Engineer: The target is a rhodanese-like domain-containing protein from Burkholderiales: MTRISAKEAQQLQAQGAVVVDTRTEKEFKAKRIRGAVLAAYMEKSLKDVAFNAAQDDFQAFDKVSLDKTKPVIFACNGAECWKSYKAAKVAAAKGFKSVYWLRGGLPEWDAGGLPTEGG

The starting nanobody, numbered sequentially along its chain, is: QVQLQESGGGLVQAGGSLRLSCAASGNTSSIRHAGWYRQAPGKEREFVAGIFLDGTWYADSVKGRFTISRDNAKNTVYLQMNSLKPEDTAVYYCAALDSRTGIEYWGQGTQVTVSS

Predicted starting complex, target first:
């Protein structure tokens, strides 16, 4: 997986990438990246690059049924949120070919003036 | 500043092949994302193929026939177009995104005409 900026995420989205919001449903409904789909990542594992994905619950992602040949972008609440990193690692292990991590998440997107939904 | 220049367009018979090139010049050190778009007369510009680092993806209409690639040493992005059809006739544009500034650059375009 590859870390990307919010501007790169916007361009990938224009090219058919799906932004997956890994936050809670409550957060998603309140404000989200325009066009994002929700797949809440239920995090119990340690905040570590060698995290044990089996401790977490990301079944929500399977239900979104995304095309594995198209780019997919994972986002959360910013640089300190591990949910989007962990989600990206799980997606890569599931055979997604182009997996991207918007580490800055909704805060970076919003600060760049990019379109949001919700409220 | 970044400048993009397309080349390799021309007239080709249906079933034939062309290879387009997009040469980047100027301060290209932050260019990670590039793509090809096309615009037929009277139509909106549409996405054809994208490349970001090692990842590539395609519009459904060209999947399996077109291949995007990149030569970082030459700062050049290519579009290999095989099994061309008359509906591929368009002006083809390359675009690149500077990851540091967020500025998107576009070439002037190159004409591809596919005759039946």
């Amino acid at each position: 997986m590859t870390r990307i900026s919010a501007k790169e995420a916007q361009q990938l989205q224009a090219q058919g990438a799906v932004v997956v919001d890994t936050r809670t449903e409550k957060e998603f409904k309140a404000k989200r990246i325009r066009g994002a789909v929700l797949a809440a990542y239920m995090e119990k594992s340690l905040k570590d690059v060698a995290f044990n994905a089996a401790q977490d619950d990301f079944q929500a992602f399977d239900k979104v049924s995304l095309d594995k040949t198209k780019p997919v972008i994972f986002a959360c609440n910013g640089a300190e949120c591990w949910k989007s990193y962990k989600a990206a690692k799980v997606a890569a292990a599931k055979g997604f070919k182009s997996v991207y991590w918007l580490r800055g998440g909704l805060p970076e997107w919003d600060a760049g003036g990019l379109p949001t939904e919700g409220g | 500043q970044v400048q993009l220049q397309e080349s390799g367009g021309g007239l080709v018979q249906a079933g034939g092949s062309l290879r387009l090139s997009c040469a980047a010049s100027g301060n290209t050190s932050s260019i990670r994302h590039a793509g090809w778009y096309r615009q037929a007369p009277g139509k909106e510009r549409e996405f054809v193929a994208g490349i970001f680092l090692d990842g590539t993806w395609y519009a459904d209409s060209v999947k399996g026939r077109f291949t995007i690639s990149r030569d970082n040493a030459k700062n050049t992005v290519y579009l290999q177009m095989n099994s061309l059809k008359p509906e591929d006739t368009a002006v083809y544009y390359c675009a690149a995104l500077d990851s540091r500034t967020g500025i998107e650059y576009w070439g002037q375009g190159t004409q591809v005409t596919v005759s039946s």

Analyst: Every structure and every effect on binding here comes from computation, not from measurement.

Engineer: What does G50R/L53I do in the binder's CDR2?

Analyst: Predicted affinity decreases, so the starting design remains the parent. G50 only grazes the target's Q15, and L53 the target's T2. The variant has no reliable pose. Arginine may be too large for the space glycine occupies, but the two substitutions cannot be judged separately.

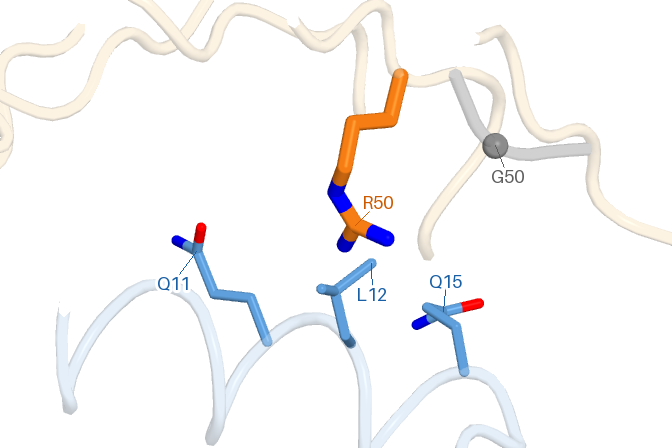
G50R beside the target's Q11, L12 and Q15, with the old side chain gray, the new one orange and target residues blue. Throughout, dashed lines are the polar contacts of just the one model drawn; the text goes by what most predictions agree on, which may be fewer bonds.

Engineer: And L53Q/W57M, in the same loop?

Analyst: That pair is expected to hurt and is not kept. W57 lies against the target's L12, Q15 and P71 and hydrogen-bonds to Q15. Methionine lacks both the broad ring and its hydrogen-bond donor, which may be why the complex becomes uncertain, although L53Q could contribute.

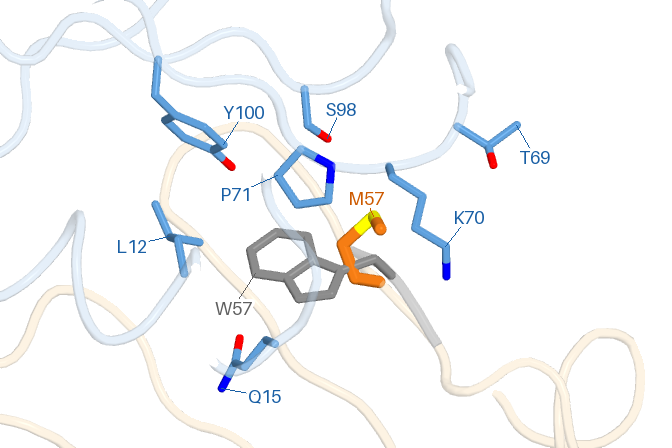
W57M, laid onto the earlier design's pose, near the target's L12, Q15, P71 and Y100.

Engineer: How does R32G/F52M fare?

Analyst: Predicted affinity falls, and the parent stays. In CDR1, R32 forms a salt bridge with the target's E8 and a hydrogen bond to its R3 backbone. In CDR2, F52 rests on the target's I4, E8 and Y100. Glycine cannot replace arginine's interactions, but with two substitutions and no dependable pose, the cause is unsettled.

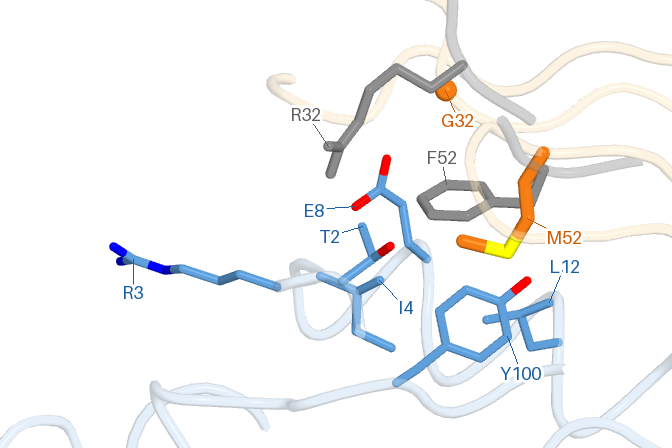
R32G/F52M, laid onto the earlier design's pose, near the target's R3, I4, E8 and Y100.

Engineer: What about W57L alone?

Analyst: It is expected to hurt, so tryptophan stays. The model cannot place this variant with confidence. Leucine is hydrophobic too, but probably cannot span the target's L12, Q15 and P71, and its side chain offers Q15 no hydrogen bond.

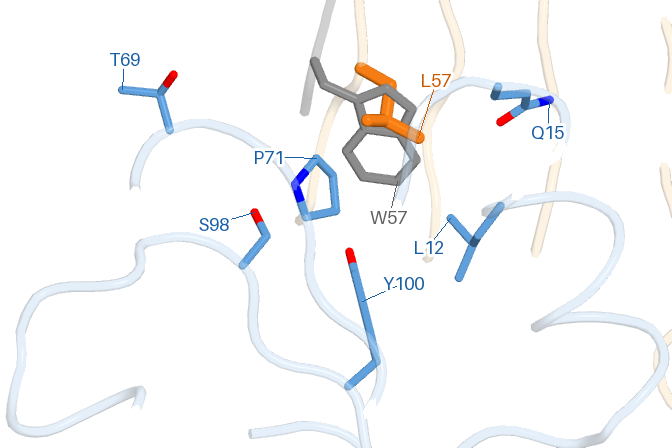
W57L beside the target's L12, Q15 and P71.

Engineer: And F52L alone?

Analyst: Predicted affinity increases greatly, and this variant becomes the parent. Leucine gives up the ring's contacts with the target's I4 and E8, keeps Y100 and reaches L12. The binder's W57 now also meets Y100. A smaller, branched side chain seems to fit this hydrophobic patch better, even though the binder's K63 comes near the target's like-charged K70.

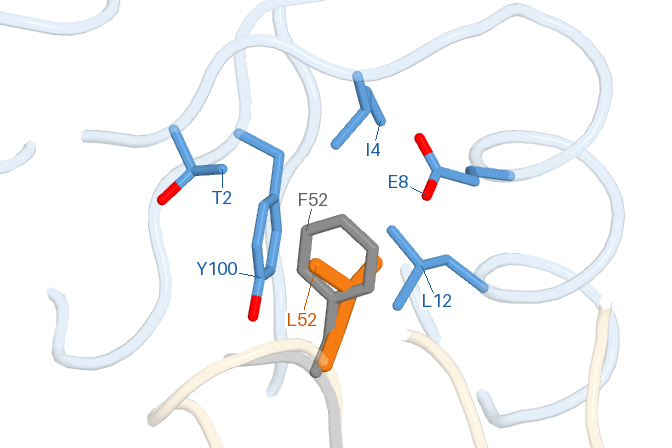
F52L among the target's I4, E8, L12 and Y100.

Engineer: What happens with G50I/T101A?

Analyst: A large decrease in predicted affinity rules it out, and no trustworthy pose emerges. T101, in CDR3, has no lasting target contact, while G50 sits at the edge of the target's Q15. Crowding by isoleucine is plausible, though unproven by this pair.

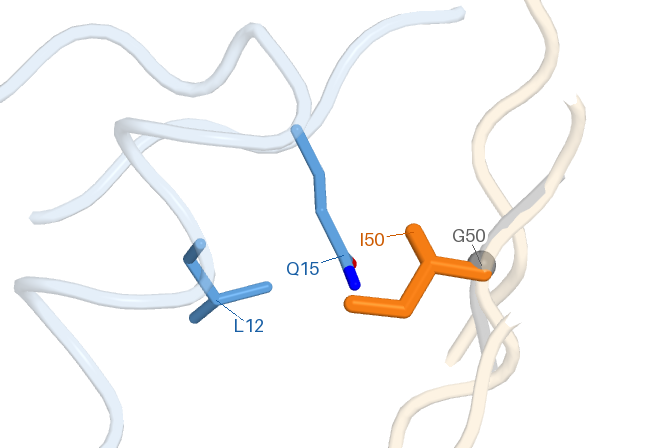
G50I, laid onto the earlier design's pose, near the target's L12 and Q15.

Engineer: How about G35L/L52F?

Analyst: It is expected to hurt badly and is dropped. The binding arrangement becomes uncertain. Restoring phenylalanine reverses the earlier gain from leucine against the target's L12 and Y100. G35, in CDR1, just brushes the target's Q15, and added bulk there may cost something too.

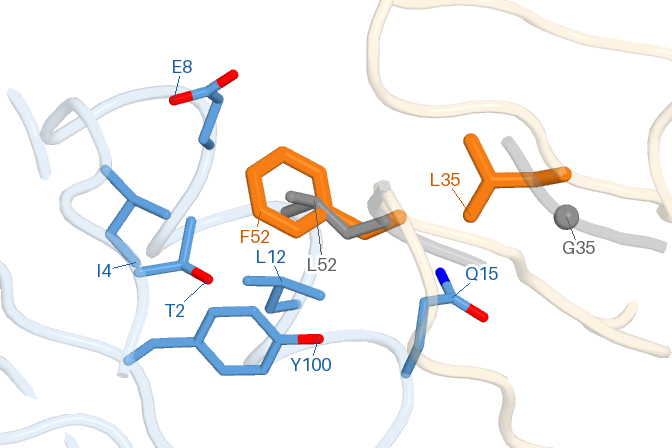
G35L/L52F near the target's I4, E8, L12, Q15 and Y100.

Engineer: What does L52G do?

Analyst: Predicted affinity decreases, so leucine stays. Glycine loses the target's L12 and hardly reaches Y100. The binder's H33 trades its packing on Q11 and hydrogen bond to Q15 for bonds to E8 and Y100, apparently without making up the loss. Position 52 seems to need enough hydrophobic bulk to fill the patch.

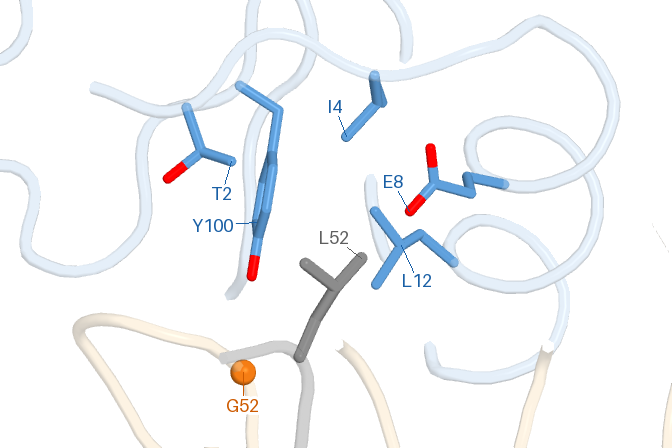
L52G near the target's L12 and Y100.

Engineer: And G50Q/S99R?

Analyst: This is expected to hurt considerably, leaving the parent unchanged. The variant lacks a convincing pose. S99, in CDR3, sits against the target's E8; arginine could complement that charge, but might be too long or be repelled by the target's nearby K7. Enlarging G50 is an equally possible cause.

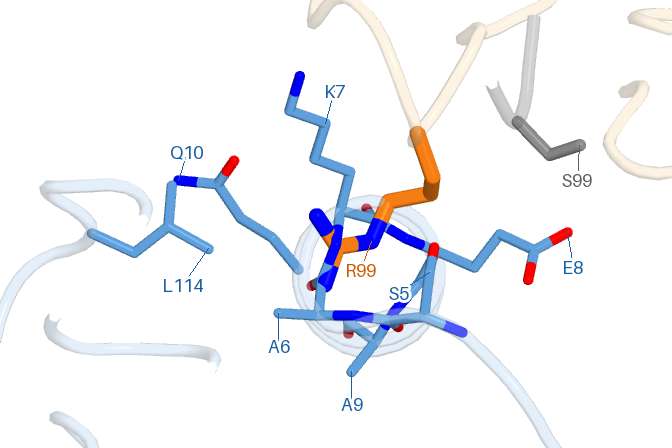
S99R, laid onto the earlier design's pose, near the target's S5, K7 and E8.

Engineer: What about H33F in CDR1?

Analyst: Predicted affinity drops sharply, and it is not kept. H33 fits against the target's Q11, L12 and Q15, hydrogen-bonding to Q15. With phenylalanine the model finds no secure placement, perhaps because the larger, rigid ring fits poorly against this helix.

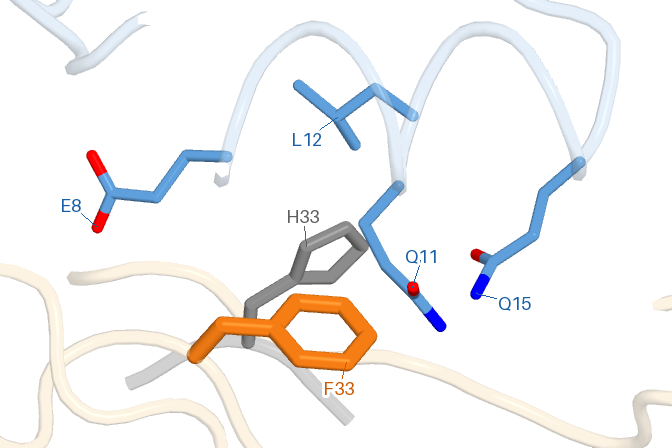
H33F beside the target's E8, Q11, L12 and Q15.

Engineer: How does G55N in CDR2 fare?

Analyst: Predicted affinity is about the same, so the parent stands. Glycine skims the target's S98 and Y100, whereas asparagine settles against S98. Meanwhile the binder's W57 loses the target's Y100 and its S99 loses E8, while K63 leaves the like-charged K70. These changes may cancel.

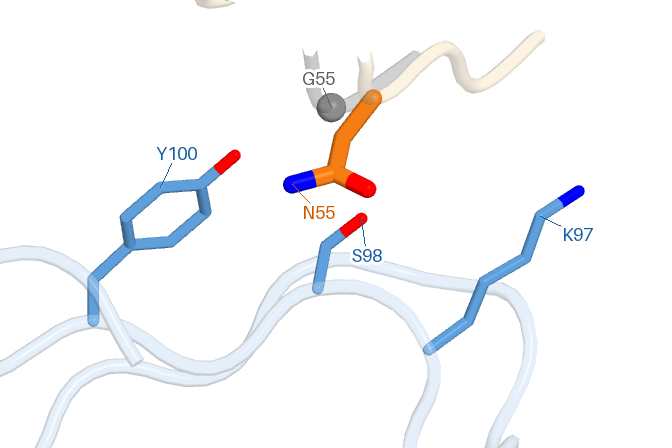
G55N near the target's K97, S98 and Y100.

Engineer: What does H33L/R100E do?

Analyst: It is expected to help greatly and becomes the parent, retaining F52L. L33 packs against the target's Q11 and L12 without histidine's hydrogen bond to Q15. The binder's framework Y37 gains a hydrogen bond to Q11, while its L97 loses contact there. Leucine may suit the helix better than either ring. Binder position 100, in CDR3, has no persistent target contact before or after, but its charge reversal could matter, so neither substitution gets sole credit.

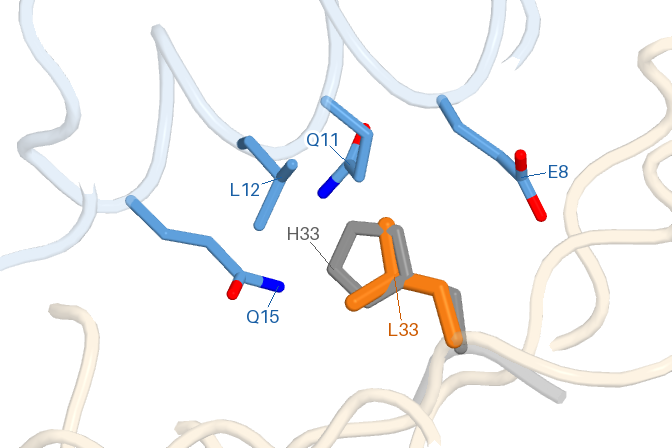
H33L beside the target's E8, Q11, L12 and Q15.

Engineer: And G55N on this parent?

Analyst: Here predicted affinity decreases steeply, so glycine stays. Asparagine replaces glycine's faint contacts with a hydrogen bond to the target's Y100, which does not explain the loss. A substitution that is neutral in one background can be costly in another.

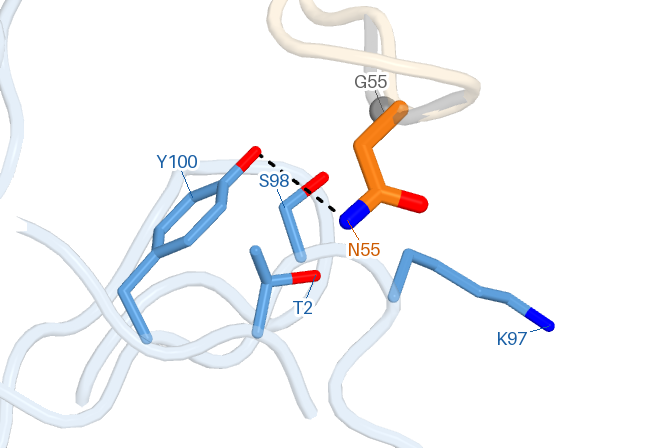
G55N near the target's T2, K97, S98 and Y100.

Engineer: What about E104Q in CDR3?

Analyst: It makes little difference to predicted affinity and is not adopted. Glutamate's hydrogen bond to the target's Q11 fades to a light touch with glutamine, and the binder's L97 loses the target's K7. Neither contact appears essential.

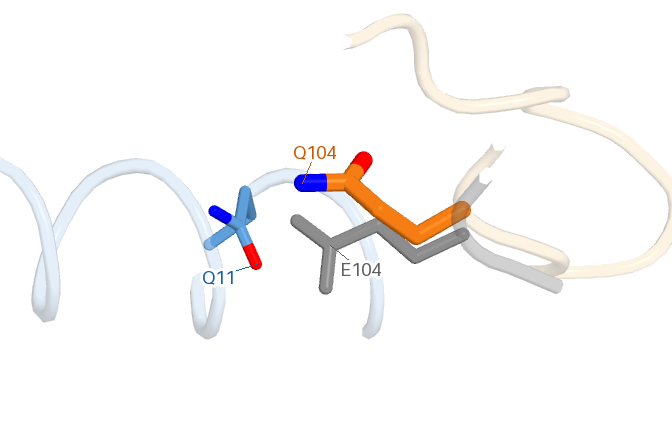
E104Q beside the target's Q11.

Engineer: How does R32H fare?

Analyst: Expect it to hurt severely; arginine stays. Histidine scarcely reaches the target's E8, and both the salt bridge and the hydrogen bond to the R3 backbone disappear. Being shorter and mostly uncharged, it probably cannot serve these two partners as arginine does.

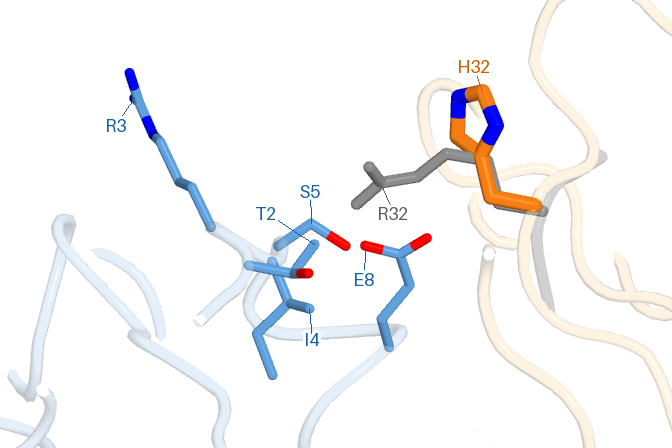
R32H near the target's R3 and E8.

Engineer: And S30N/E104Q?

Analyst: Predicted affinity is essentially unchanged, and so is the parent. Position 30, in CDR1, makes no stable target contact with either side chain. Q104 again only grazes the target's Q11, while the binder's L97 loses K7 and W57 loses its packing on Q15, at no evident net cost.

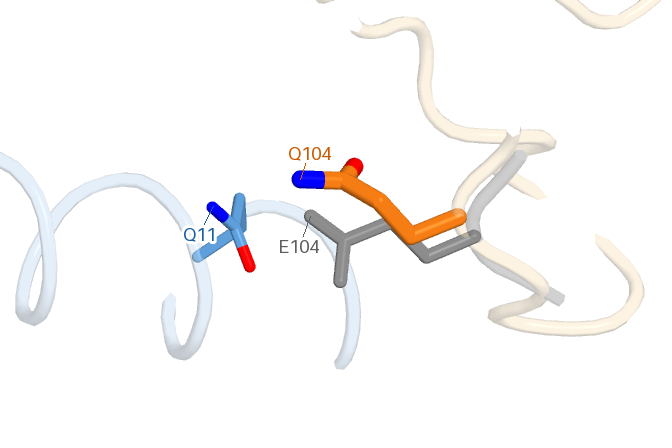
E104Q beside the target's Q11.

Engineer: What does T28I do in CDR1?

Analyst: No real change in affinity is predicted, so it is not carried forward. Neither threonine nor isoleucine holds a contact with the target, leaving the added hydrophobic surface without a partner there.

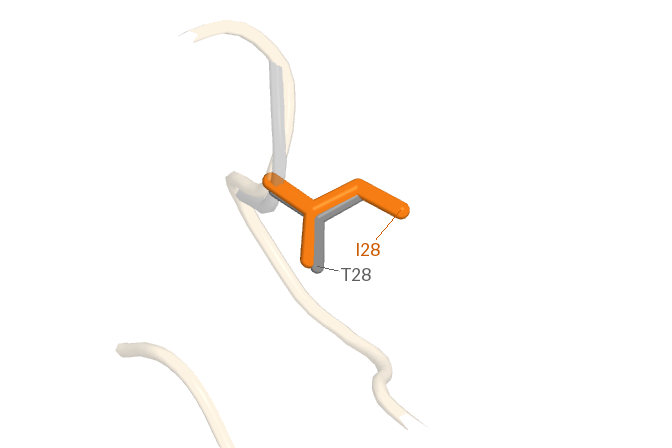
T28I, with no target residue close enough to be drawn.

Engineer: Which design is best overall?

Analyst: H33L/F52L/R100E, with a confidently modelled interface and far higher predicted affinity than the start: QVQLQESGGGLVQAGGSLRLSCAASGNTSSIRLAGWYRQAPGKEREFVAGILLDGTWYADSVKGRFTISRDNAKNTVYLQMNSLKPEDTAVYYCAALDSETGIEYWGQGTQVTVSS

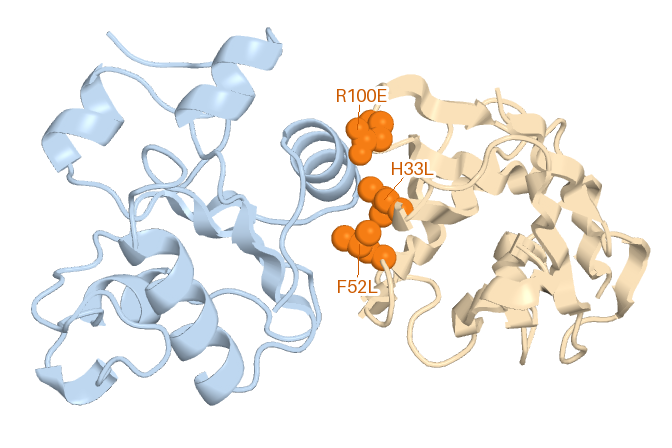
The whole final complex, with the target pale blue, the binder pale orange and side chains that differ from the start as orange spheres.

Engineer: So what does this target want from a binder?

Analyst: The predictions favor a long, positive side chain at binder position 32, where arginine holds the target's E8 and R3 backbone. They favor leucine at 52, against the target's L12 and Y100, and tryptophan at 57, covering L12, Q15, P71 and Y100 and hydrogen-bonding to Q15. Leucine at 33 fits against Q11 and L12, though its benefit appears only alongside R100E.

The binder's framework supplies further contacts, untested by substitution: Y37 hydrogen-bonds to the target's Q11 and Q15, F47 rests on Q15, and D60 and K63 form salt bridges with K70 and D67, respectively. In CDR3, L97 and S99 together cover the target's K7 and E8.

The predictions argue against phenylalanine at binder positions 33 or 52, glycine at 52, shortening R32, shrinking W57 and, in the best design, asparagine at 55. Enlarging G35 or G50 also looks risky, though that evidence comes only from paired substitutions.